# Nanobody changes against a Paenibacillus carrier domain

The target is a carrier domain-containing protein from Paenibacillus, and the sequence used may be just one domain of it.

Target sequence: MNRDEEYIQATVMELIRKNGALPSVEQKETLQAADLNRTLTEWGVNSFRALYLLYDLEEVFRVQIPDNCLTPETFESPLTIINCLKVLLNDKAIS

The site spans helices and loops. Hydrophobic and aromatic residues, including Phe48, Leu51, Leu54, Tyr55, Leu70 and Phe75, lie alongside the acidic Glu58, Asp67 and Glu73. The binder is a nanobody, numbered sequentially along its chain rather than by an antibody convention.

Starting nanobody: DVQLVESGGGLVQPGGSLRLSCAASESISGLRDMAWYRQGPGEQRELVAVIISSFLIAYADSVKGRFTISRDNAKNMVYLLMSNLRPEDTAVYYCNRFNGTPWGQGTQVTVSS

Modelled complex:
């Protein structure tokens, strides 16, 4: 995983922990691959918490997530969010 | 700067249904997020439902499974279909952009036995 991907992953997980309802998970020091595939609900991010996560993601990454990424599939897990952001940030850098 | 006018409220018995409407003064097709709020007697205004674009929808836990938010960009309308209404749903209901201002007059919903 390159340095840009590590930054995106770390930042997304920080924002998921901020908006989640699982404080014990917030203190986990080491993320494993299986953690990225858990649902946002398993991270305690559901209902309006997912909305607040969306706005935090846009603020921190300085992007506006387009309609084709504003789907339940994109917000299923940390990994699906990370993959969407990798595409958006690559497009922003090319532009 | 978008003016929003709420309507469709009224008096209804518990278990009843109402459809609230929100008419916008200008096109909402470019407004990504629209929301319904409510304010009960002596309470703070609370978020009830949000629709982001046409696909991401979130509800307050208290209304999940009973309320449905939708939007019709061609008609510049946002809707809240409320079913299986309870006395605790009694409130003035407001439509706005998420975190938008200013607020409209709202539409009163009263659920009484």
């Amino acid at each position: 995983m390159n340095r840009d991907e590590e930054y995106i992953q770390a930042t997304v997980m920080e924002l998921i922990r901020k908006n989640g309802a699982l404080p014990s998970v917030e203190q986990k020091e080491t993320l494993q691959a299986a953690d990225l595939n858990r649902t946002l609900t398993e991270w305690g991010v559901n209902s309006f918490r997912a909305l607040y996560l969306l706005y935090d993601l846009e603020e921190v990454f300085r992007v506006q997530i387009p309609d084709n990424c504003l789907t339940p599939e994109t917000f299923e897990s940390p990994l699906t969010i990370i993959n969407c952001l990798k595409v958006l940030l690559n497009d922003k850098a090319i532009s | 700067d978008v003016q929003l006018v709420e309507s469709g409220g009224g008096l209804v018995q518990p278990g009843g249904s109402l459809r609230l409407s929100c008419a916008a003064s200008e096109s909402i097709s470019g407004l990504r997020d629209m929301a319904w709020y409510r304010q009960g007697p002596g309470e703070q205004r609370e978020l009830v439902a949000v629709i982001i674009s046409s696909f991401l929808i979130a509800y307050a836990d208290s209304v999940k499974g009973r309320f449905t938010i939708s939007r019709d960009n061609a008609k510049n309308m946002v809707y809240l279909l409320m079913s299986n209404l309870r006395p605790e749903d009694t409130a003035v209901y407001y439509c706005n952009r998420f975190n938008g201002t200013p607020w409209g007059q709202g539409t009163q919903v009263t659920v009484s036995s």

All structures and binding effects here are computational predictions, not measurements. Each variant is made from the working design, the best so far, and compared with it.

## 1. R32P

R32P is predicted to destabilize the complex severely. The binder's Arg32, in CDR1, forms a salt bridge with target Glu58 and rests against Leu70. Proline removes the charge and constrains the backbone, and the variant has no reliable bound arrangement. Either effect could be responsible, and Arg32 stays.

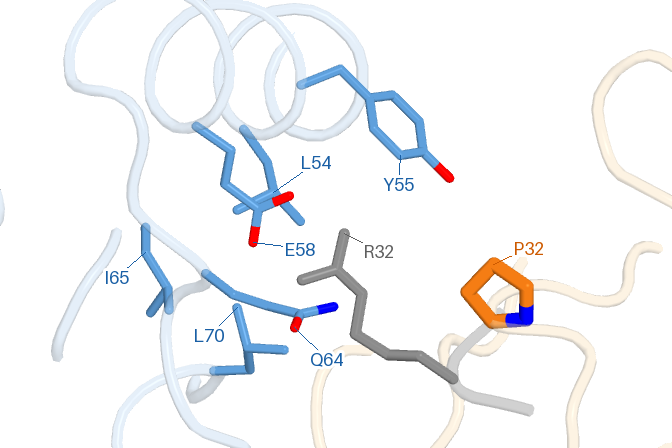
R32P is shown near target Glu58 and Leu70, with the old side chain gray, the new one orange and target residues blue. The close-ups each come from a single predicted structure, whose polar contacts are dashed; the text counts only contacts that most of the models share.

## 2. S53G

The calculation favors S53G. In CDR2, Ser53 hydrogen-bonds to target Asp67, whereas glycine makes no lasting contact with the target. The contacts do not explain the gain, though glycine may let the loop settle more comfortably. Gly53 enters the working design.

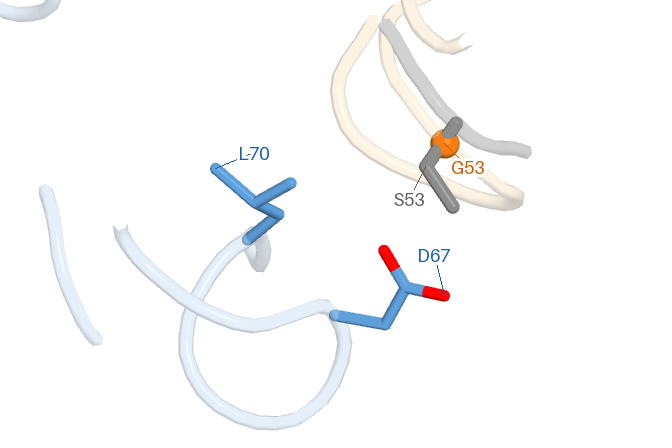
S53G is shown with target Asp67 and Leu70.

## 3. Y59F

Y59F is predicted to be tolerated, with no clear gain or loss. This CDR2 residue hydrogen-bonds to target Ser47 through its backbone, and removing the side-chain hydroxyl leaves that bond intact. The working design keeps Tyr59.

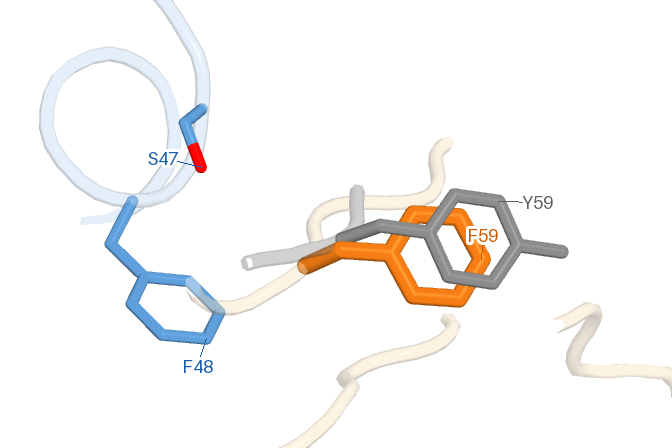
Y59F is shown with target Ser47 and Phe48.

## 4. F98S

F98S makes a poorer predicted binder. The binder's Phe98, in CDR3, lies against target Tyr55. Serine hydrogen-bonds to that tyrosine instead, which apparently does not repay the loss of a broad nonpolar surface. Phe98 is retained.

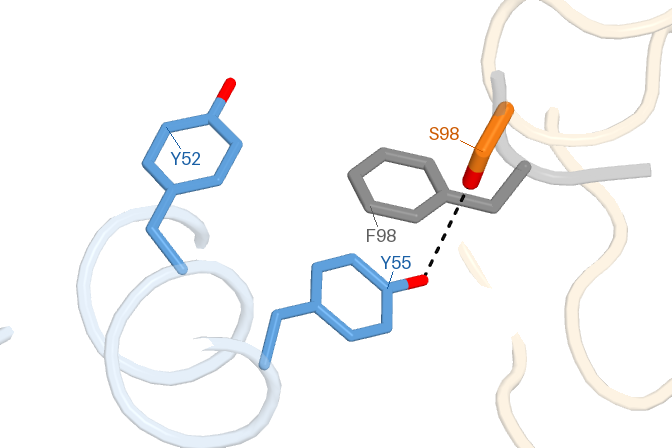
F98S is shown with target Tyr52 and Tyr55.

## 5. F98D

With F98D, the nanobody is less likely to bind, by the model. Aspartate also trades ring packing for a hydrogen bond to target Tyr55, and is not adopted. Polar groups must give up water to bond at an interface, so a new hydrogen bond need not be a net gain.

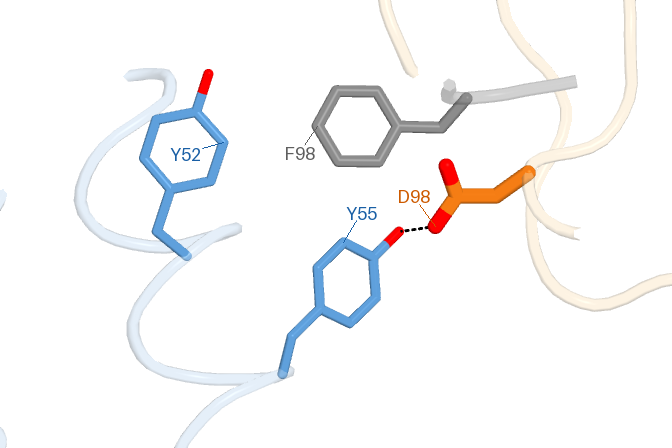
F98D is shown with target Tyr52 and Tyr55.

## 6. F98M

The calculation is essentially indifferent to F98M. Methionine packs against target Leu51 in place of the ring's contact with Tyr55. Set beside serine and aspartate, this suggests that nonpolar bulk matters more here than aromaticity. With nothing gained, Phe98 remains.

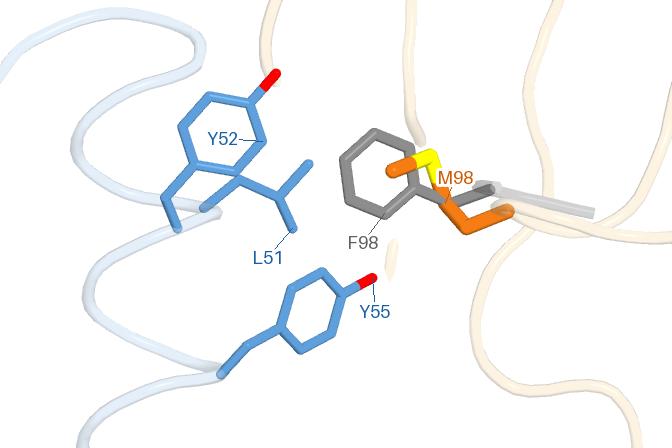
F98M is shown with target Leu51, Tyr52 and Tyr55.

## 7. R32S

R32S is strongly disfavored by the calculation. Serine is too short and lacks the charge to replace arginine's contacts with target Glu58 and Leu70, and no dependable binding geometry emerges. Since serine lacks proline's rigidity, the loss of arginine itself looks like the problem. Arg32 is kept.

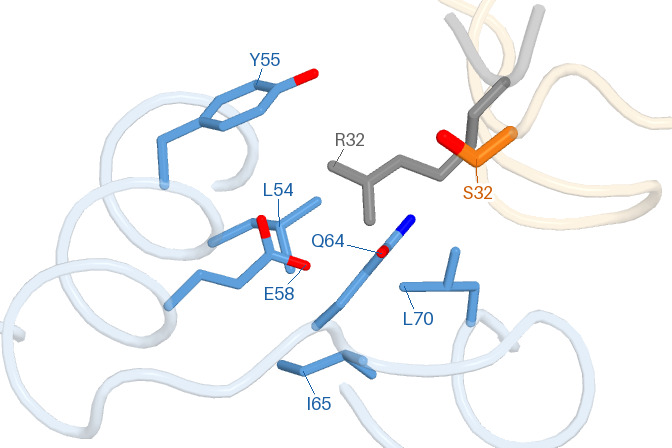
R32S is shown with target residues including Glu58 and Leu70.

## 8. D33N

D33N is predicted to be damaging. The CDR1 residue Asp33 hydrogen-bonds to target Tyr55, while the similarly sized asparagine holds no steady contact. A charged carboxylate is probably a better acceptor for the tyrosine hydroxyl than a neutral amide is. Asp33 stays.

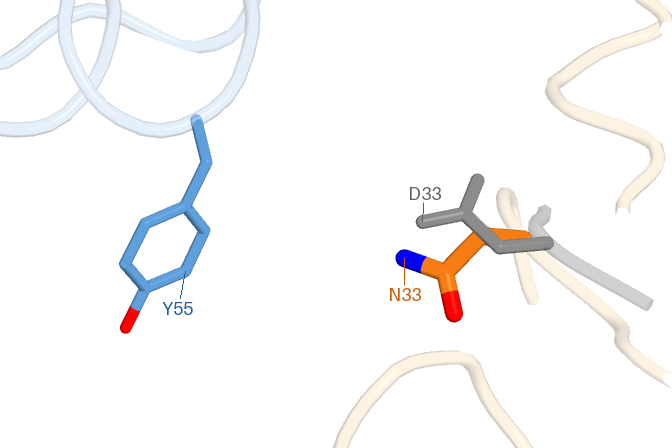
D33N is shown with target Tyr55.

## 9. I52S

I52S leaves predicted binding about where it was. Ile52, in CDR2, packs against target Leu51 and Leu54, whereas serine only grazes these and Leu70. The lost packing costs surprisingly little, so this contact may be dispensable. The working design retains isoleucine.

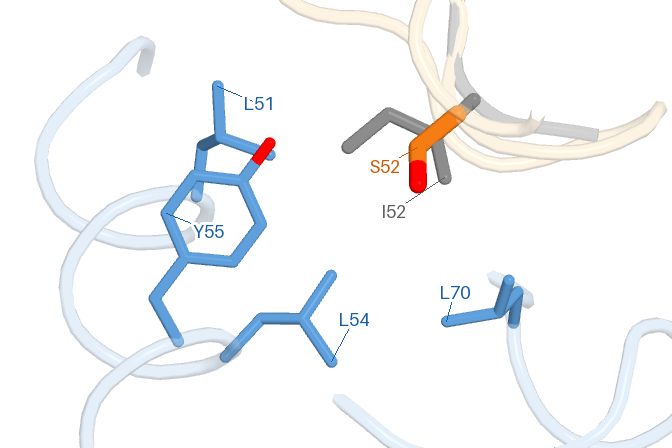
I52S is shown with target Leu51, Leu54, Tyr55 and Leu70.

## 10. R32G

R32G yields a far poorer predicted binder and is set aside. Glycine has no side chain to meet target Glu58 or Leu70, and the nanobody cannot be placed with confidence. Backbone freedom appears to be no substitute for arginine's contacts.

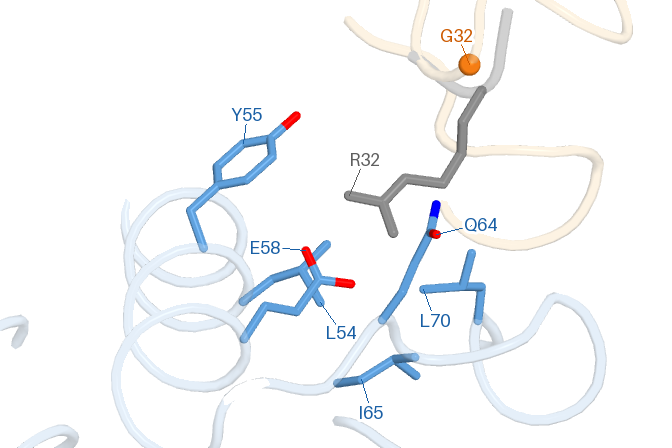
R32G is laid onto the earlier design's pose, with target residues including Glu58 and Leu70.

## 11. L56F

L56F is predicted to stabilize the complex. In CDR2, Leu56 touches target Leu70 and Phe75. Phenylalanine keeps both, reaches Ala50, Leu51 and Leu54, and adds a hydrogen bond between its backbone and that of Leu70. The larger ring seems to fill this hydrophobic patch better, although the binder's Val50 loses contact with target Phe48. Phe56 joins Gly53 in the working design.

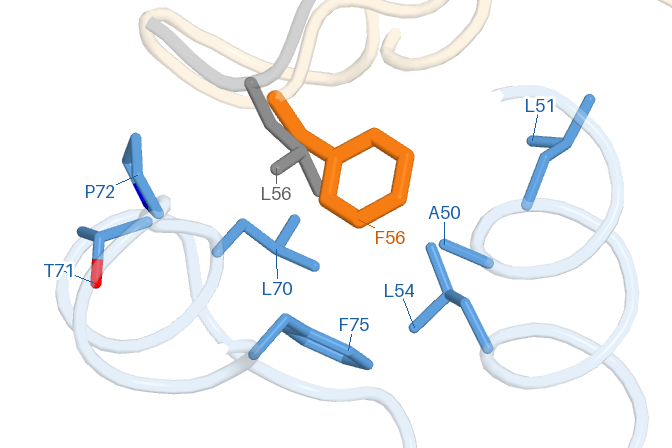
L56F is shown with target residues including Ala50, Leu51, Leu54, Leu70 and Phe75.

## 12. G53N

G53N makes the nanobody much less likely to bind, by the model. Glycine only brushes target Asp67, and asparagine does little more at Asp67 and Leu70, but their neighbors shift. Binder Ile52 loses its packing with target Leu51 and Leu54, and binder Ser54 loses its backbone hydrogen bond to Asp67, while binder Phe55 gains contact with target Pro72. Together with the serine result, this suggests that a side chain here disturbs the loop's fit. Gly53 stays.

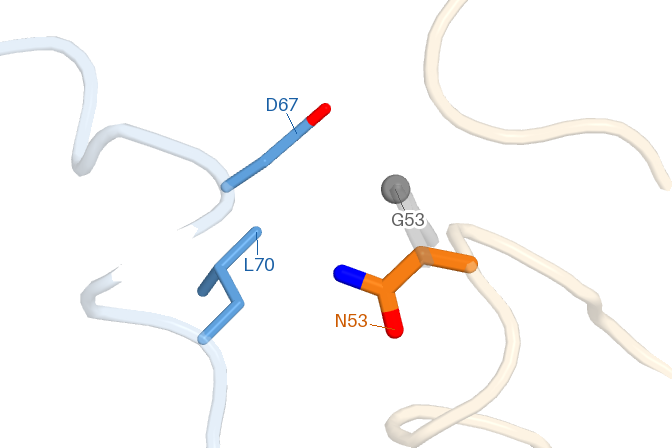
G53N is shown with target Asp67 and Leu70.

## 13. R32L

R32L is predicted to be highly damaging. Leucine gives up arginine's contacts with target Glu58 and Leu70 and only skims Gln64 and Asp67. Binder Phe56 also loses its packing and backbone bond with Leu70, though binder Phe55 picks up target Pro72. Nonpolar bulk seems insufficient without arginine's reach and charge, so Arg32 remains.

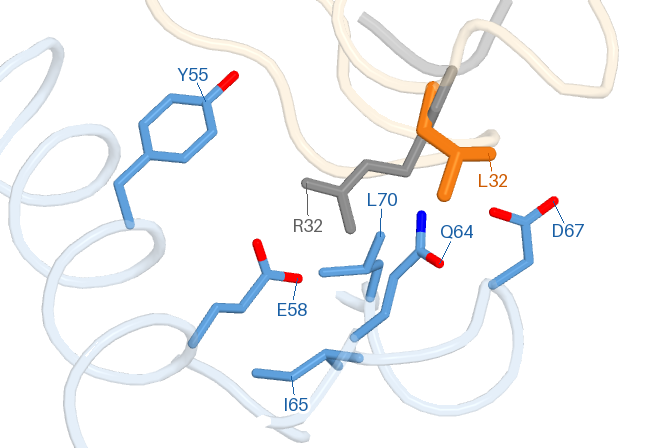
R32L is shown with target residues including Glu58, Gln64, Asp67 and Leu70.

## 14. Y59P

Y59P is predicted to be neutral and is not carried forward. The backbone hydrogen bond to target Ser47 survives. Proline has no backbone NH to donate, so the binder presumably makes this bond through its carbonyl oxygen.

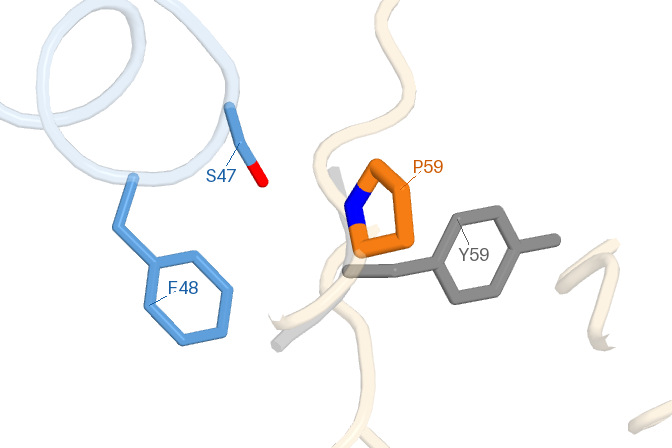
Y59P is shown with target Ser47 and Phe48.

## 15. F55R

F55R is predicted to be advantageous. The binder's Phe55, in CDR2, rests on target Thr71. Arginine preserves that contact, extends to Pro72 and forms a salt bridge with Glu73. It likely suits this spot because its hydrocarbon stem can pack while its charged tip meets the acid. Arg55 is added to the working design.

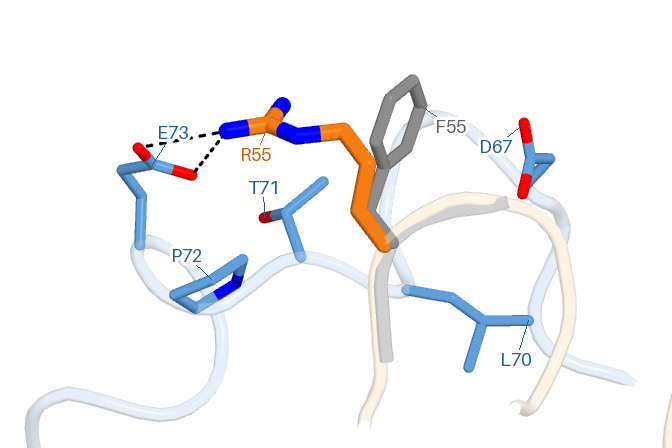
F55R is shown with target residues including Thr71, Pro72 and Glu73.

## 16. Y59P

Y59P, now alongside Arg55, is neither favored nor disfavored by the calculation. The backbone bond to target Ser47 again persists, supporting the view that the side chain contributes little. Tyr59 is retained.

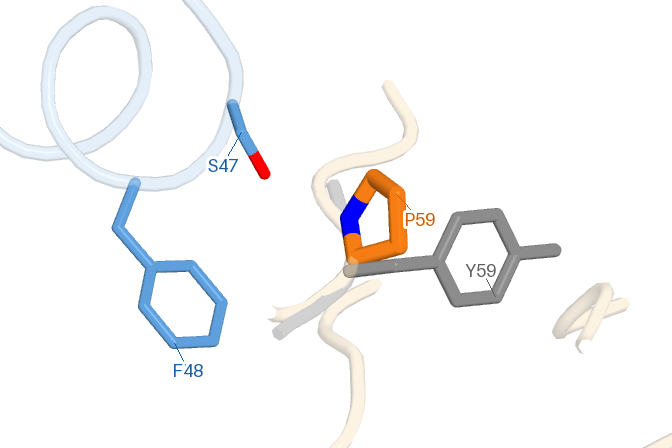
Y59P is shown beside target Ser47 and Phe48.

## 17. I52V

I52V is predicted to be tolerated, without improvement. The binder's Ile52 now contacts target Leu51, Leu54 and Leu70, and the shorter valine keeps only Leu54 and Leu70. As with serine, reduced packing seems to matter little. Ile52 stays.

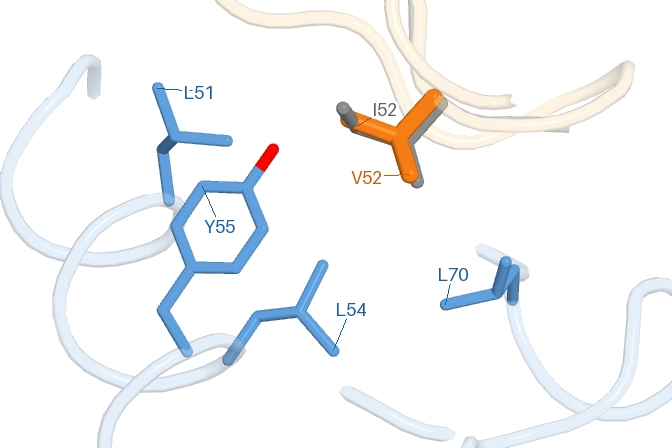
I52V is shown with target Leu51, Leu54, Tyr55 and Leu70.

## What the target wants from a binder

The best design overall is S53G+F55R+L56F. It is a far better predicted binder than the starting nanobody, and its interface is modelled with confidence.

Final nanobody: DVQLVESGGGLVQPGGSLRLSCAASESISGLRDMAWYRQGPGEQRELVAVIIGSRFIAYADSVKGRFTISRDNAKNMVYLLMSNLRPEDTAVYYCNRFNGTPWGQGTQVTVSS

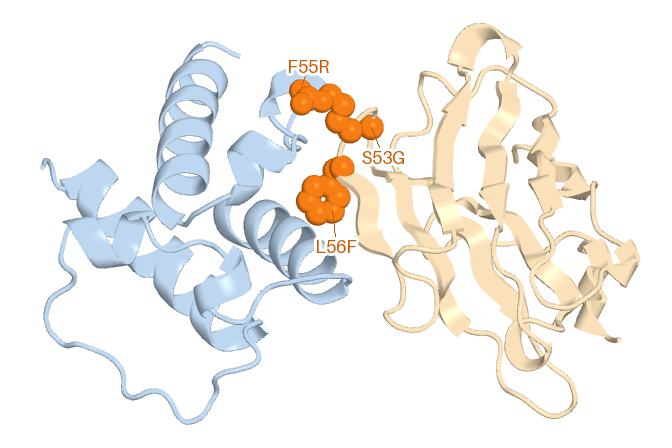
The final complex is shown with the target pale blue, the binder pale orange and the changed side chains as orange spheres.

The predictions favor a hydrophobic center flanked by charge pairs. At binder position 56, they prefer phenylalanine to leucine against target Ala50, Leu51, Leu54, Leu70 and Phe75. Position 98 calls for a sizeable nonpolar side chain, phenylalanine or methionine, near target Leu51 and Tyr55. Arginines at binder positions 32 and 55 pair with target Glu58 and Glu73, respectively, and aspartate at 33 bonds to target Tyr55.

Glycine is preferred at binder position 53, beside Ser54, which hydrogen-bonds to target Asp67. Positions 52 and 59 accept the replacements tried. The binder's Leu47, Ala58 and Ala60 cover target Phe48, but their preferences are untested.

The predictions argue most strongly against replacing Arg32 or placing asparagine at 53. They also disfavor neutralizing Asp33 with asparagine and exchanging the packing at 98 for a small polar side chain, even one that makes a hydrogen bond.